Interviewer: This site on nicotinamidase is made mostly of loops, where exposed backbone and polar groups lie among hydrophobic side chains. How does a 76-residue minibinder cover the greasy parts while satisfying the polar ones?

The target sequence is: METVKSTRNVLVAVDVQHDFIDGSLAVTKGEQVVAPLNTIAETVRHHDGQVVFTRDWHPAKTPHFTNFGGQWPVHCVAGTTGASFHDKLDVQPNDIIINKGMGQTDGYSGWEGQSDTGETLETIITPRTPHEKVKVFLGGLATDFCVKATALNIANHFRDDARVSIHLLREAIRAVGLTPTDEEEALAAMKEARVLAVSTDEAKMIIKRSVQ

The starting binder is: PSEEDLSPEERAYRELVRKLEERGLSADTFLEIIAARSLVNAKEARGVDYIDESLENYDLSPEEKDALRRIARELQ

Here is the predicted structure of the unmutated complex.
Amino acid sequence: METVKSTRNVLVAVDVQHDFIDGSLAVTKGEQVVAPLNTIAETVRHHDGQVVFTRDWHPAKTPHFTNFGGQWPVHCVAGTTGASFHDKLDVQPNDIIINKGMGQTDGYSGWEGQSDTGETLETIITPRTPHEKVKVFLGGLATDFCVKATALNIANHFRDDARVSIHLLREAIRAVGLTPTDEEEALAAMKEARVLAVSTDEAKMIIKRSVQ
Amino acid sequence: PSEEDLSPEERAYRELVRKLEERGLSADTFLEIIAARSLVNAKEARGVDYIDESLENYDLSPEEKDALRRIARELQ
Repeated sequence: METVKSTRNVLVAVDVQHDFIDGSLAVTKGEQVVAPLNTIAETVRHHDGQVVFTRDWHPAKTPHFTNFGGQWPVHCVAGTTGASFHDKLDVQPNDIIINKGMGQTDGYSGWEGQSDTGETLETIITPRTPHEKVKVFLGGLATDFCVKATALNIANHFRDDARVSIHLLREAIRAVGLTPTDEEEALAAMKEARVLAVSTDEAKMIIKRSVQ
Repeated sequence: PSEEDLSPEERAYRELVRKLEERGLSADTFLEIIAARSLVNAKEARGVDYIDESLENYDLSPEEKDALRRIARELQ
């Protein structure tokens, strides 16, 4: 049987949840990530790619929260409105949902999470054959926390695998910005790890050109 | 560096810190900074009625919550 060269596009949309947009940890202009993520998700699905959403899915009692010694207010408690994806986020039945921050972990990186059927970012992104290329498109909330942590985990895992590339959706990220330089430092760290920033239009072009 | 050399982001950060301290909140506390920013963002997205709902998620005294409520209503 001949080996078939192929490209698989994967969107990873990080933590686009009510608590990070209009709830207890609302990120400045966080809702602005939704439209570009919906655009890329539609493009990826149309070209037989995979759309993955990560979400914080914390127990009510976790060392992640200040009530139990952590640094964060209560947010994204599993089953609450705050943990729900933003109402305008286009989540389809065949999309993959990865839960993170379960149990006693912080859950900053989507790499640590899994779906209800046990899928992980590792199993989803790993090329299925020696000739398959995988293009990861990453966006969501927040640039300087969960997006950065997820990007660096993916980039470090596949650093010696030329079949995997990672693109940061420039228009689909927003930072917490505890300090004025936090976002710039996060972008620099991701760029050093070869996570390449692209516009929405550039990402659409890359996905369309990758067909066969 | 003088204040006139600060970026717009650094000036906004210092103004937030000043307002926190004017109302007796600790500007060194991660939780107060996050609360103030998140409340402003929630107010802009959902209206002033959501400030109190959001504050329920914070482990802060009633006095601290009152100060943050006032800050969130004043800031943009």

Designer: Every structure and binding outcome here is a computational prediction, with no assay behind it. At the start, binder helix 2 makes most of the contacts, helped by helix 1, helix 3 and the loop after it. Each step mutates the parent, meaning the best binder so far.

Interviewer: What happens with A42→V + Y58→W?

Designer: Computed binding goes down. In the parent, A42 on helix 2 only grazes target D22, G23 and A26, while loop residue Y58 hydrogen-bonds to the backbone of target S24 and rests on P73. Both replacements are larger and may fit poorly, but the variant has no reliable pose to show which matters.

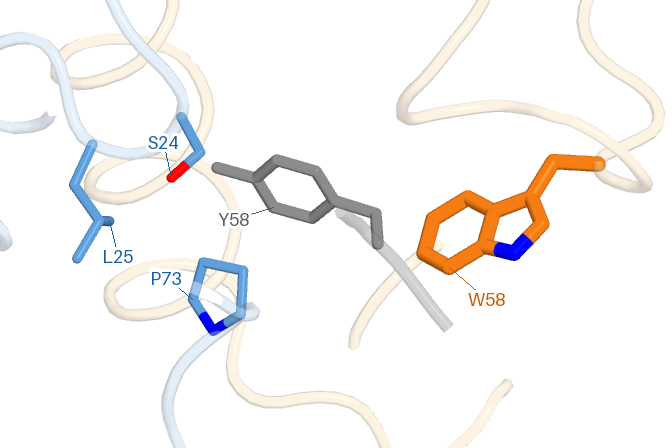
Y58→W laid onto the parent's pose, with the old side chain gray, the new one orange and target S24, L25 and P73 blue. These views use one predicted model apiece and draw its polar contacts as dashes; the text goes by what most predictions agree on, which may be fewer bonds.

Interviewer: And E9→N + F30→W + S38→R?

Designer: That ranks worse. Binder E9, on helix 1, touches target P180. On helix 2, F30 lies against target Q71, W72 and L178, and S38 against target L25. Tryptophan and arginine could crowd those surfaces, though the variant's placement is too uncertain to tell.

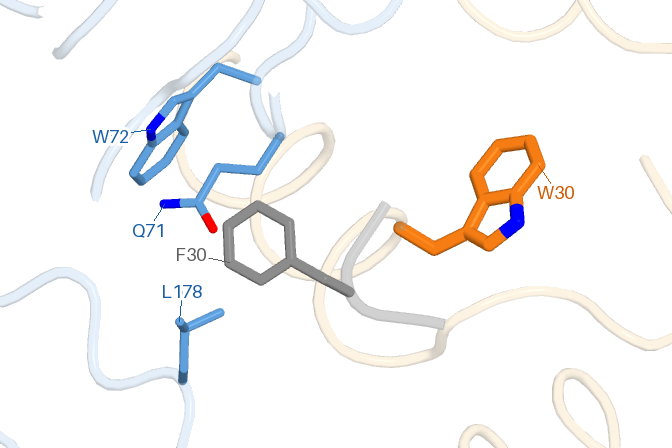
F30→W overlaid on the parent's pose, beside target Q71, W72 and L178.

Interviewer: What about N41→G + A42→E, both on helix 2?

Designer: The pair is predicted to weaken binding. Binder N41 hydrogen-bonds to target T28 and the backbone of A26, and packs along A26, V27 and T28. Glycine removes that side chain and tends to loosen helices, while glutamate puts a negative charge near target D22. Either could contribute, and no dependable pose emerges.

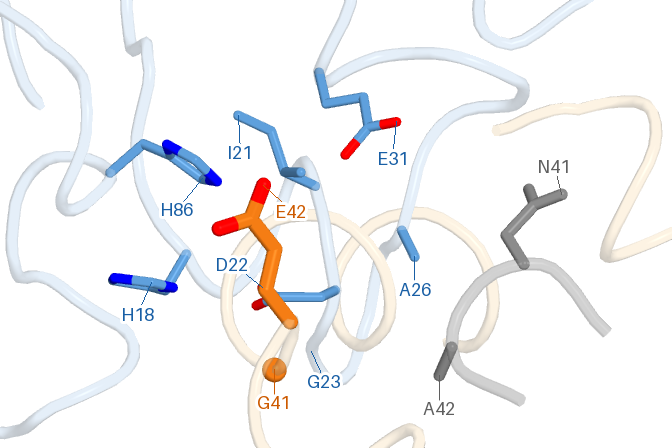
N41→G + A42→E on the parent's pose, with target residues including D22, G23 and A26.

Interviewer: How does I34→V + N57→W fare?

Designer: It is predicted to be deleterious. I34 on binder helix 2 touches target L178, and valine has less reach. N57 on helix 3 sits against target S24 and V74, with a backbone-to-backbone hydrogen bond to V74. A bulky indole might hold those backbones apart, but the new contacts are unresolved.

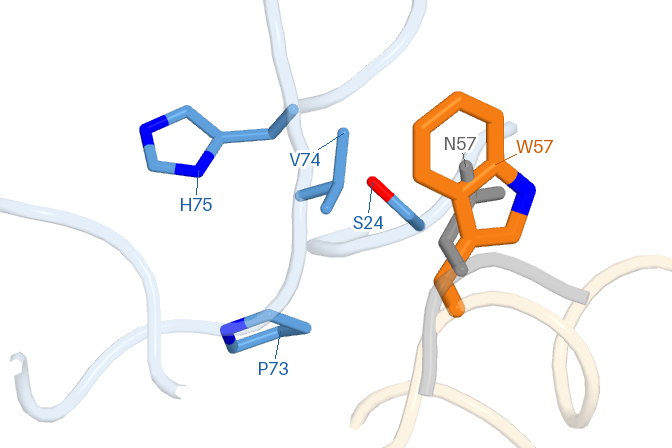
N57→W with target S24, P73, V74 and H75.

Interviewer: Take R37→L + S38→T + N57→F.

Designer: It ranks worse, so the starting design remains the parent. R37 on binder helix 2 donates a hydrogen bond to the backbone of target G177, which a leucine side chain cannot do. Threonine adds a branch near target L25, and phenylalanine a ring near V74. The variant cannot be placed with confidence, and the three effects cannot be separated.

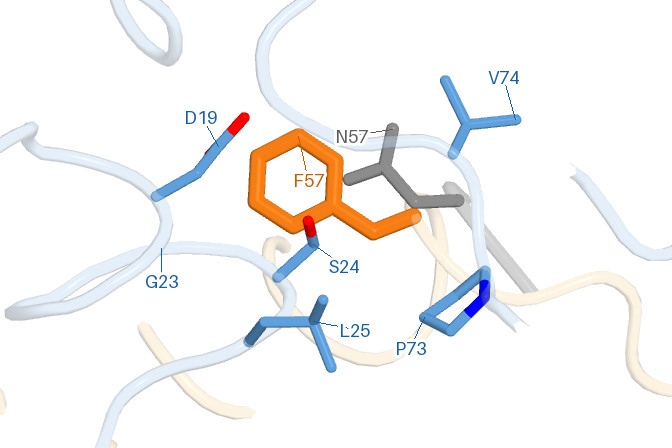
N57→F superposed on the parent's pose, near target S24, P73 and V74.

Interviewer: What does E9→Q + V17→I + S54→F do?

Designer: Computed binding goes up sharply, and this becomes the parent. S54 on binder helix 3 hardly reaches target G23 and S24, whereas F54 packs against both. Glycine leaves its backbone exposed, a plausible resting place for a flat ring. On helix 1, residue 9 moves from target P180 to T28, binder E10 and Y13 also leave P180, and residue 17 has no steady target contact before or after. The ring is an attractive explanation, but this step does not isolate it.

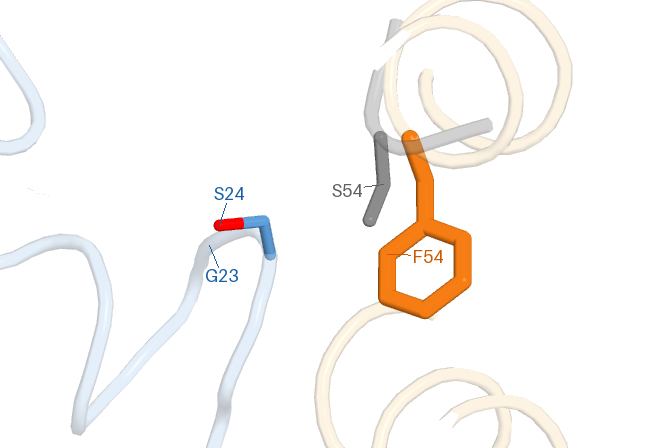
S54→F beside target G23 and S24.

Interviewer: From there, what about Q9→E + D52→P?

Designer: Computed binding drops steeply. Binder Q9 touches target T28 in the parent, while D52 has no lasting target contact. The variant has no trustworthy pose, so contacts explain little. Proline lacks a backbone NH and might distort helix 3, which carries F54 and N57.

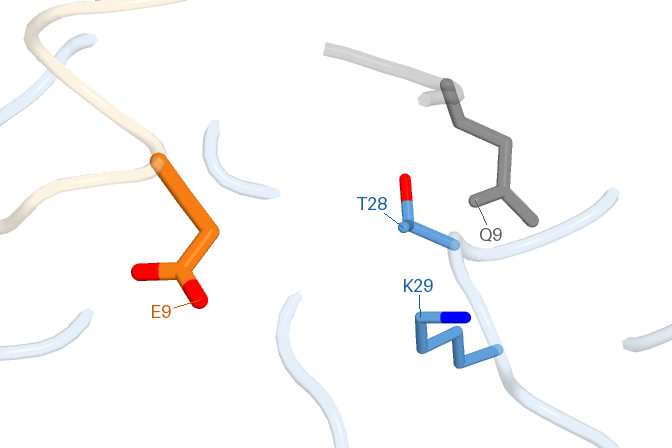
Q9→E laid onto the parent's pose, with target T28 and K29.

Interviewer: And I34→K + A45→H + R46→K, all on helix 2?

Designer: That is predicted to be neutral, and the parent stays. K34 keeps isoleucine's contacts with target L25 and L178 and adds V176, presumably through its hydrocarbon stem. H45 still touches target D22 and gains hydrogen bonds to target E31 and the I21 backbone. K46 adds a salt bridge to target D22, and binder S38 picks up a hydrogen bond to the target A26 backbone. The extra contacts bring no clear gain, perhaps because stripping water from polar groups offsets them.

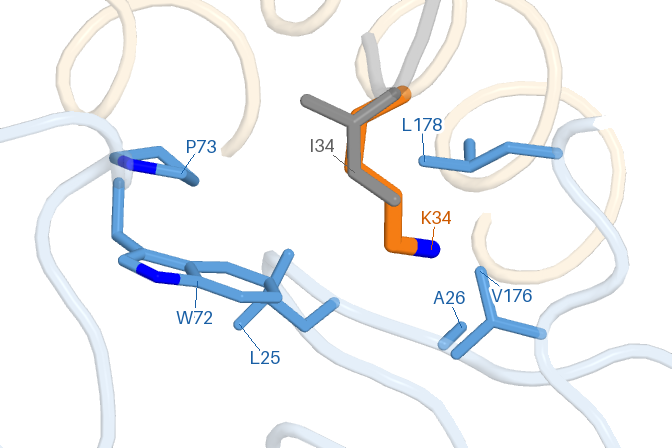
I34→K among target L25, W72, V176 and L178.

Interviewer: Where does A42→Y + Y58→H land?

Designer: It ranks far worse. Tyrosine may be too large where binder A42 skims target D22, G23 and A26, and the shorter histidine may miss Y58's hydrogen bond to target S24. There is no convincing pose, and these two positions again change together, so neither can be singled out.

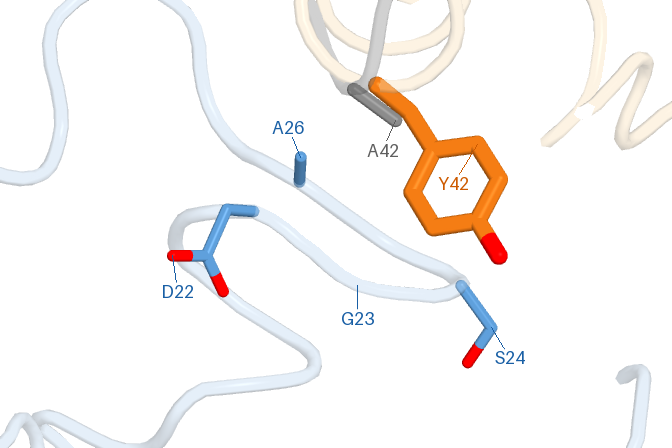
A42→Y with target D22, G23, S24 and A26.

Interviewer: What comes of F30→W + I34→P?

Designer: Computed binding goes down. Binder W30 has no steady target contact, giving up phenylalanine's hold on target Q71, W72 and L178. P34 keeps target L178 but loses L25. Binder L31 also leaves target T66 and P73, although binder S38 gains a hydrogen bond to the target A26 backbone. Proline may bend helix 2, or the larger ring may not fit.

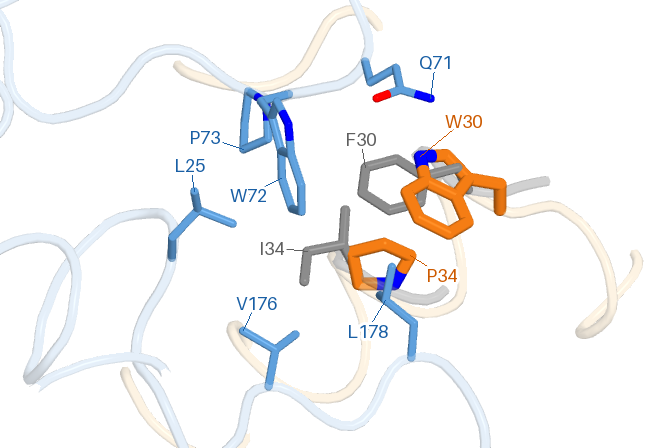
F30→W + I34→P with target L25, Q71, W72 and L178.

Interviewer: How about Q9→E + R37→A + F54→Y?

Designer: It is predicted to be strongly deleterious. Alanine cannot make arginine's hydrogen bond to target G177, tyrosine adds a hydroxyl to the ring covering target G23 and S24, and glutamate adds charge near target T28. The lost bond is a reasonable suspect, but the variant's pose is unreliable.

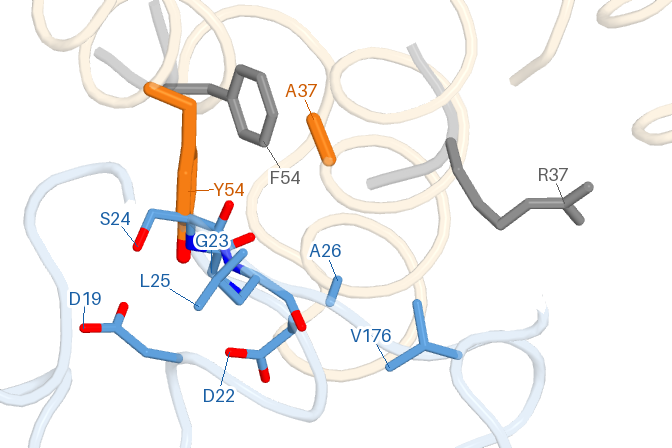
R37→A + F54→Y on the parent's pose, with target residues including G23, S24 and V176.

Interviewer: What is the outcome of Y58→L + D59→L, in the binder's loop?

Designer: They are predicted to weaken binding greatly. Y58 meets target S24 and P73, whereas D59 only brushes target T66 and N67. The new contacts are uncertain, but leucine offers neither ring nor hydroxyl. Every variant replacing Y58 ranks worse, which suggests it matters, though each carries a second mutation.

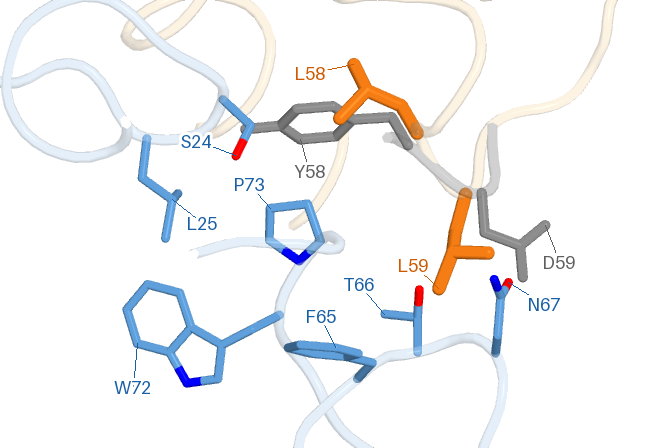
Y58→L + D59→L overlaid on the parent's pose, near target S24, T66, N67 and P73.

Interviewer: And S38→Q + N57→V?

Designer: Computed binding falls a long way. Glutamine needs more room than serine beside target L25, and branched valine might disturb binder residue 57's backbone pairing with target V74. With no settled pose these are inferences, but they fit the earlier losses involving both positions.

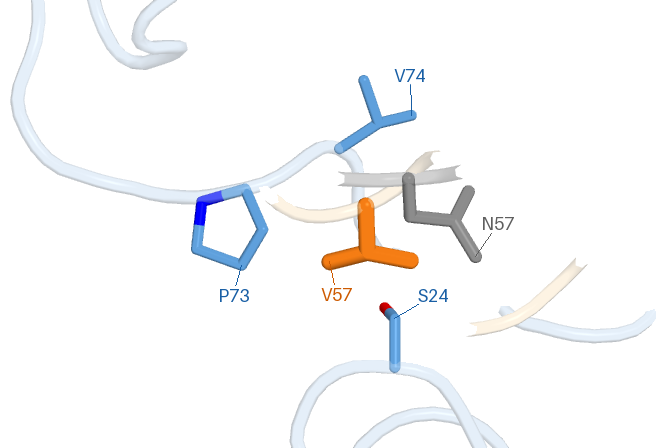
N57→V superposed on the parent's pose, beside target S24, P73 and V74.

Interviewer: What happens with Q9→E + R70→K?

Designer: It is predicted to be beneficial and becomes the parent. Binder E9 keeps glutamine's contact with target T28 and adds a salt bridge to K29. Residue 70, on helix 4, has no steady target contact in either form, so the charge pair is the likelier cause, though unproven. This also suggests that the two earlier losses involving Q9→E owe more to the accompanying mutations.

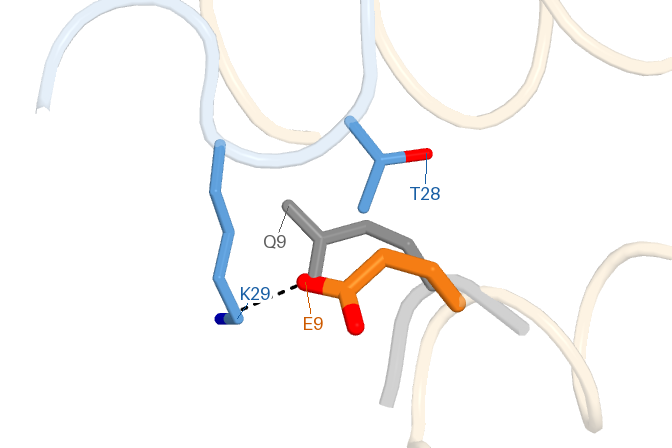
Q9→E beside target T28 and K29.

Interviewer: How does R37→L + F54→L compare?

Designer: It ranks much worse. In the parent, R37 hydrogen-bonds to the target G177 backbone and leans on L178, while F54 covers target S24. Leucine supplies neither a side-chain donor nor a flat face. Either loss could matter, and the variant finds no well-defined placement.

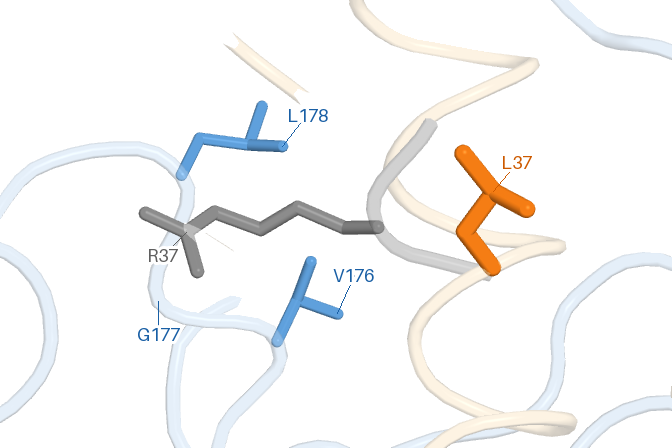
R37→L laid onto the parent's pose, with target V176, G177 and L178.

Interviewer: What about F30→N + Y50→T?

Designer: Computed binding goes down heavily. Binder F30 packs against target Q71, W72 and L178, and Y50, on helix 3, against target G23. Neither small polar replacement holds a steady contact. Binder F54 now reaches target G23, but apparently cannot make up for two missing rings.

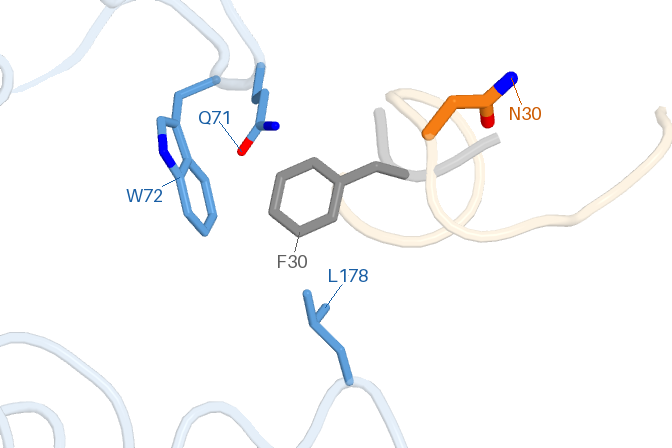
F30→N with target Q71, W72 and L178.

Interviewer: Which design is best overall?

Designer: The parent produced by Q9→E + R70→K, whose sequence is: PSEEDLSPEERAYRELIRKLEERGLSADTFLEIIAARSLVNAKEARGVDYIDEFLENYDLSPEEKDALRKIARELQ

It ranks far better than the start, with a confidently predicted interface. Its net mutations are V17→I + S54→F + R70→K. Binder residue 9 is glutamate again, now meeting target T28 and K29 instead of P180.

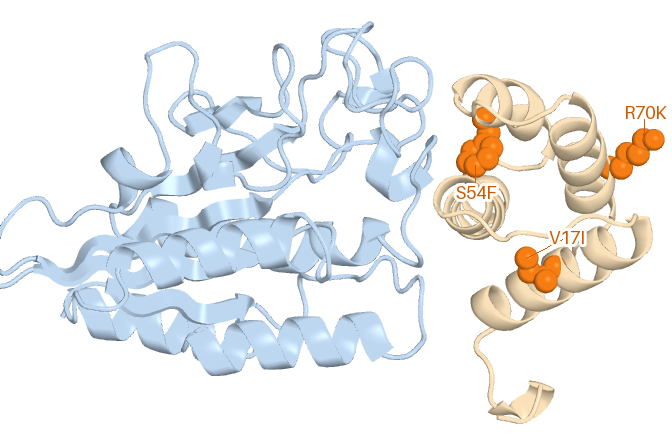
The final complex, with the target pale blue, the binder pale orange and side chains that differ from the start as orange spheres.

Interviewer: So what does this target want from a binder?

Designer: The predictions favor aromatic rings at binder positions 50 and 54, over target G23 and S24. They also favor a hydrophobic face on helix 2: F30 against target Q71, W72 and L178, L31 against target T66 and P73, and I34 against target L25, W72 and L178. Lysine at 34 appears tolerable in one combination.

Around that packing, they favor hydrogen bonds to the target's backbone, from binder R37 to G177, N41 to A26, N57 to V74 and Y58 to S24, plus an acid at binder position 9 facing target K29.

They disfavor variants with proline in these helices, larger side chains at binder positions 38, 42 and 57, or replacements for those rings and hydrogen-bonding residues. Because the mutations come in groups, each single-position preference is an inference. Extra polar contacts around target D22 do not necessarily raise computed binding.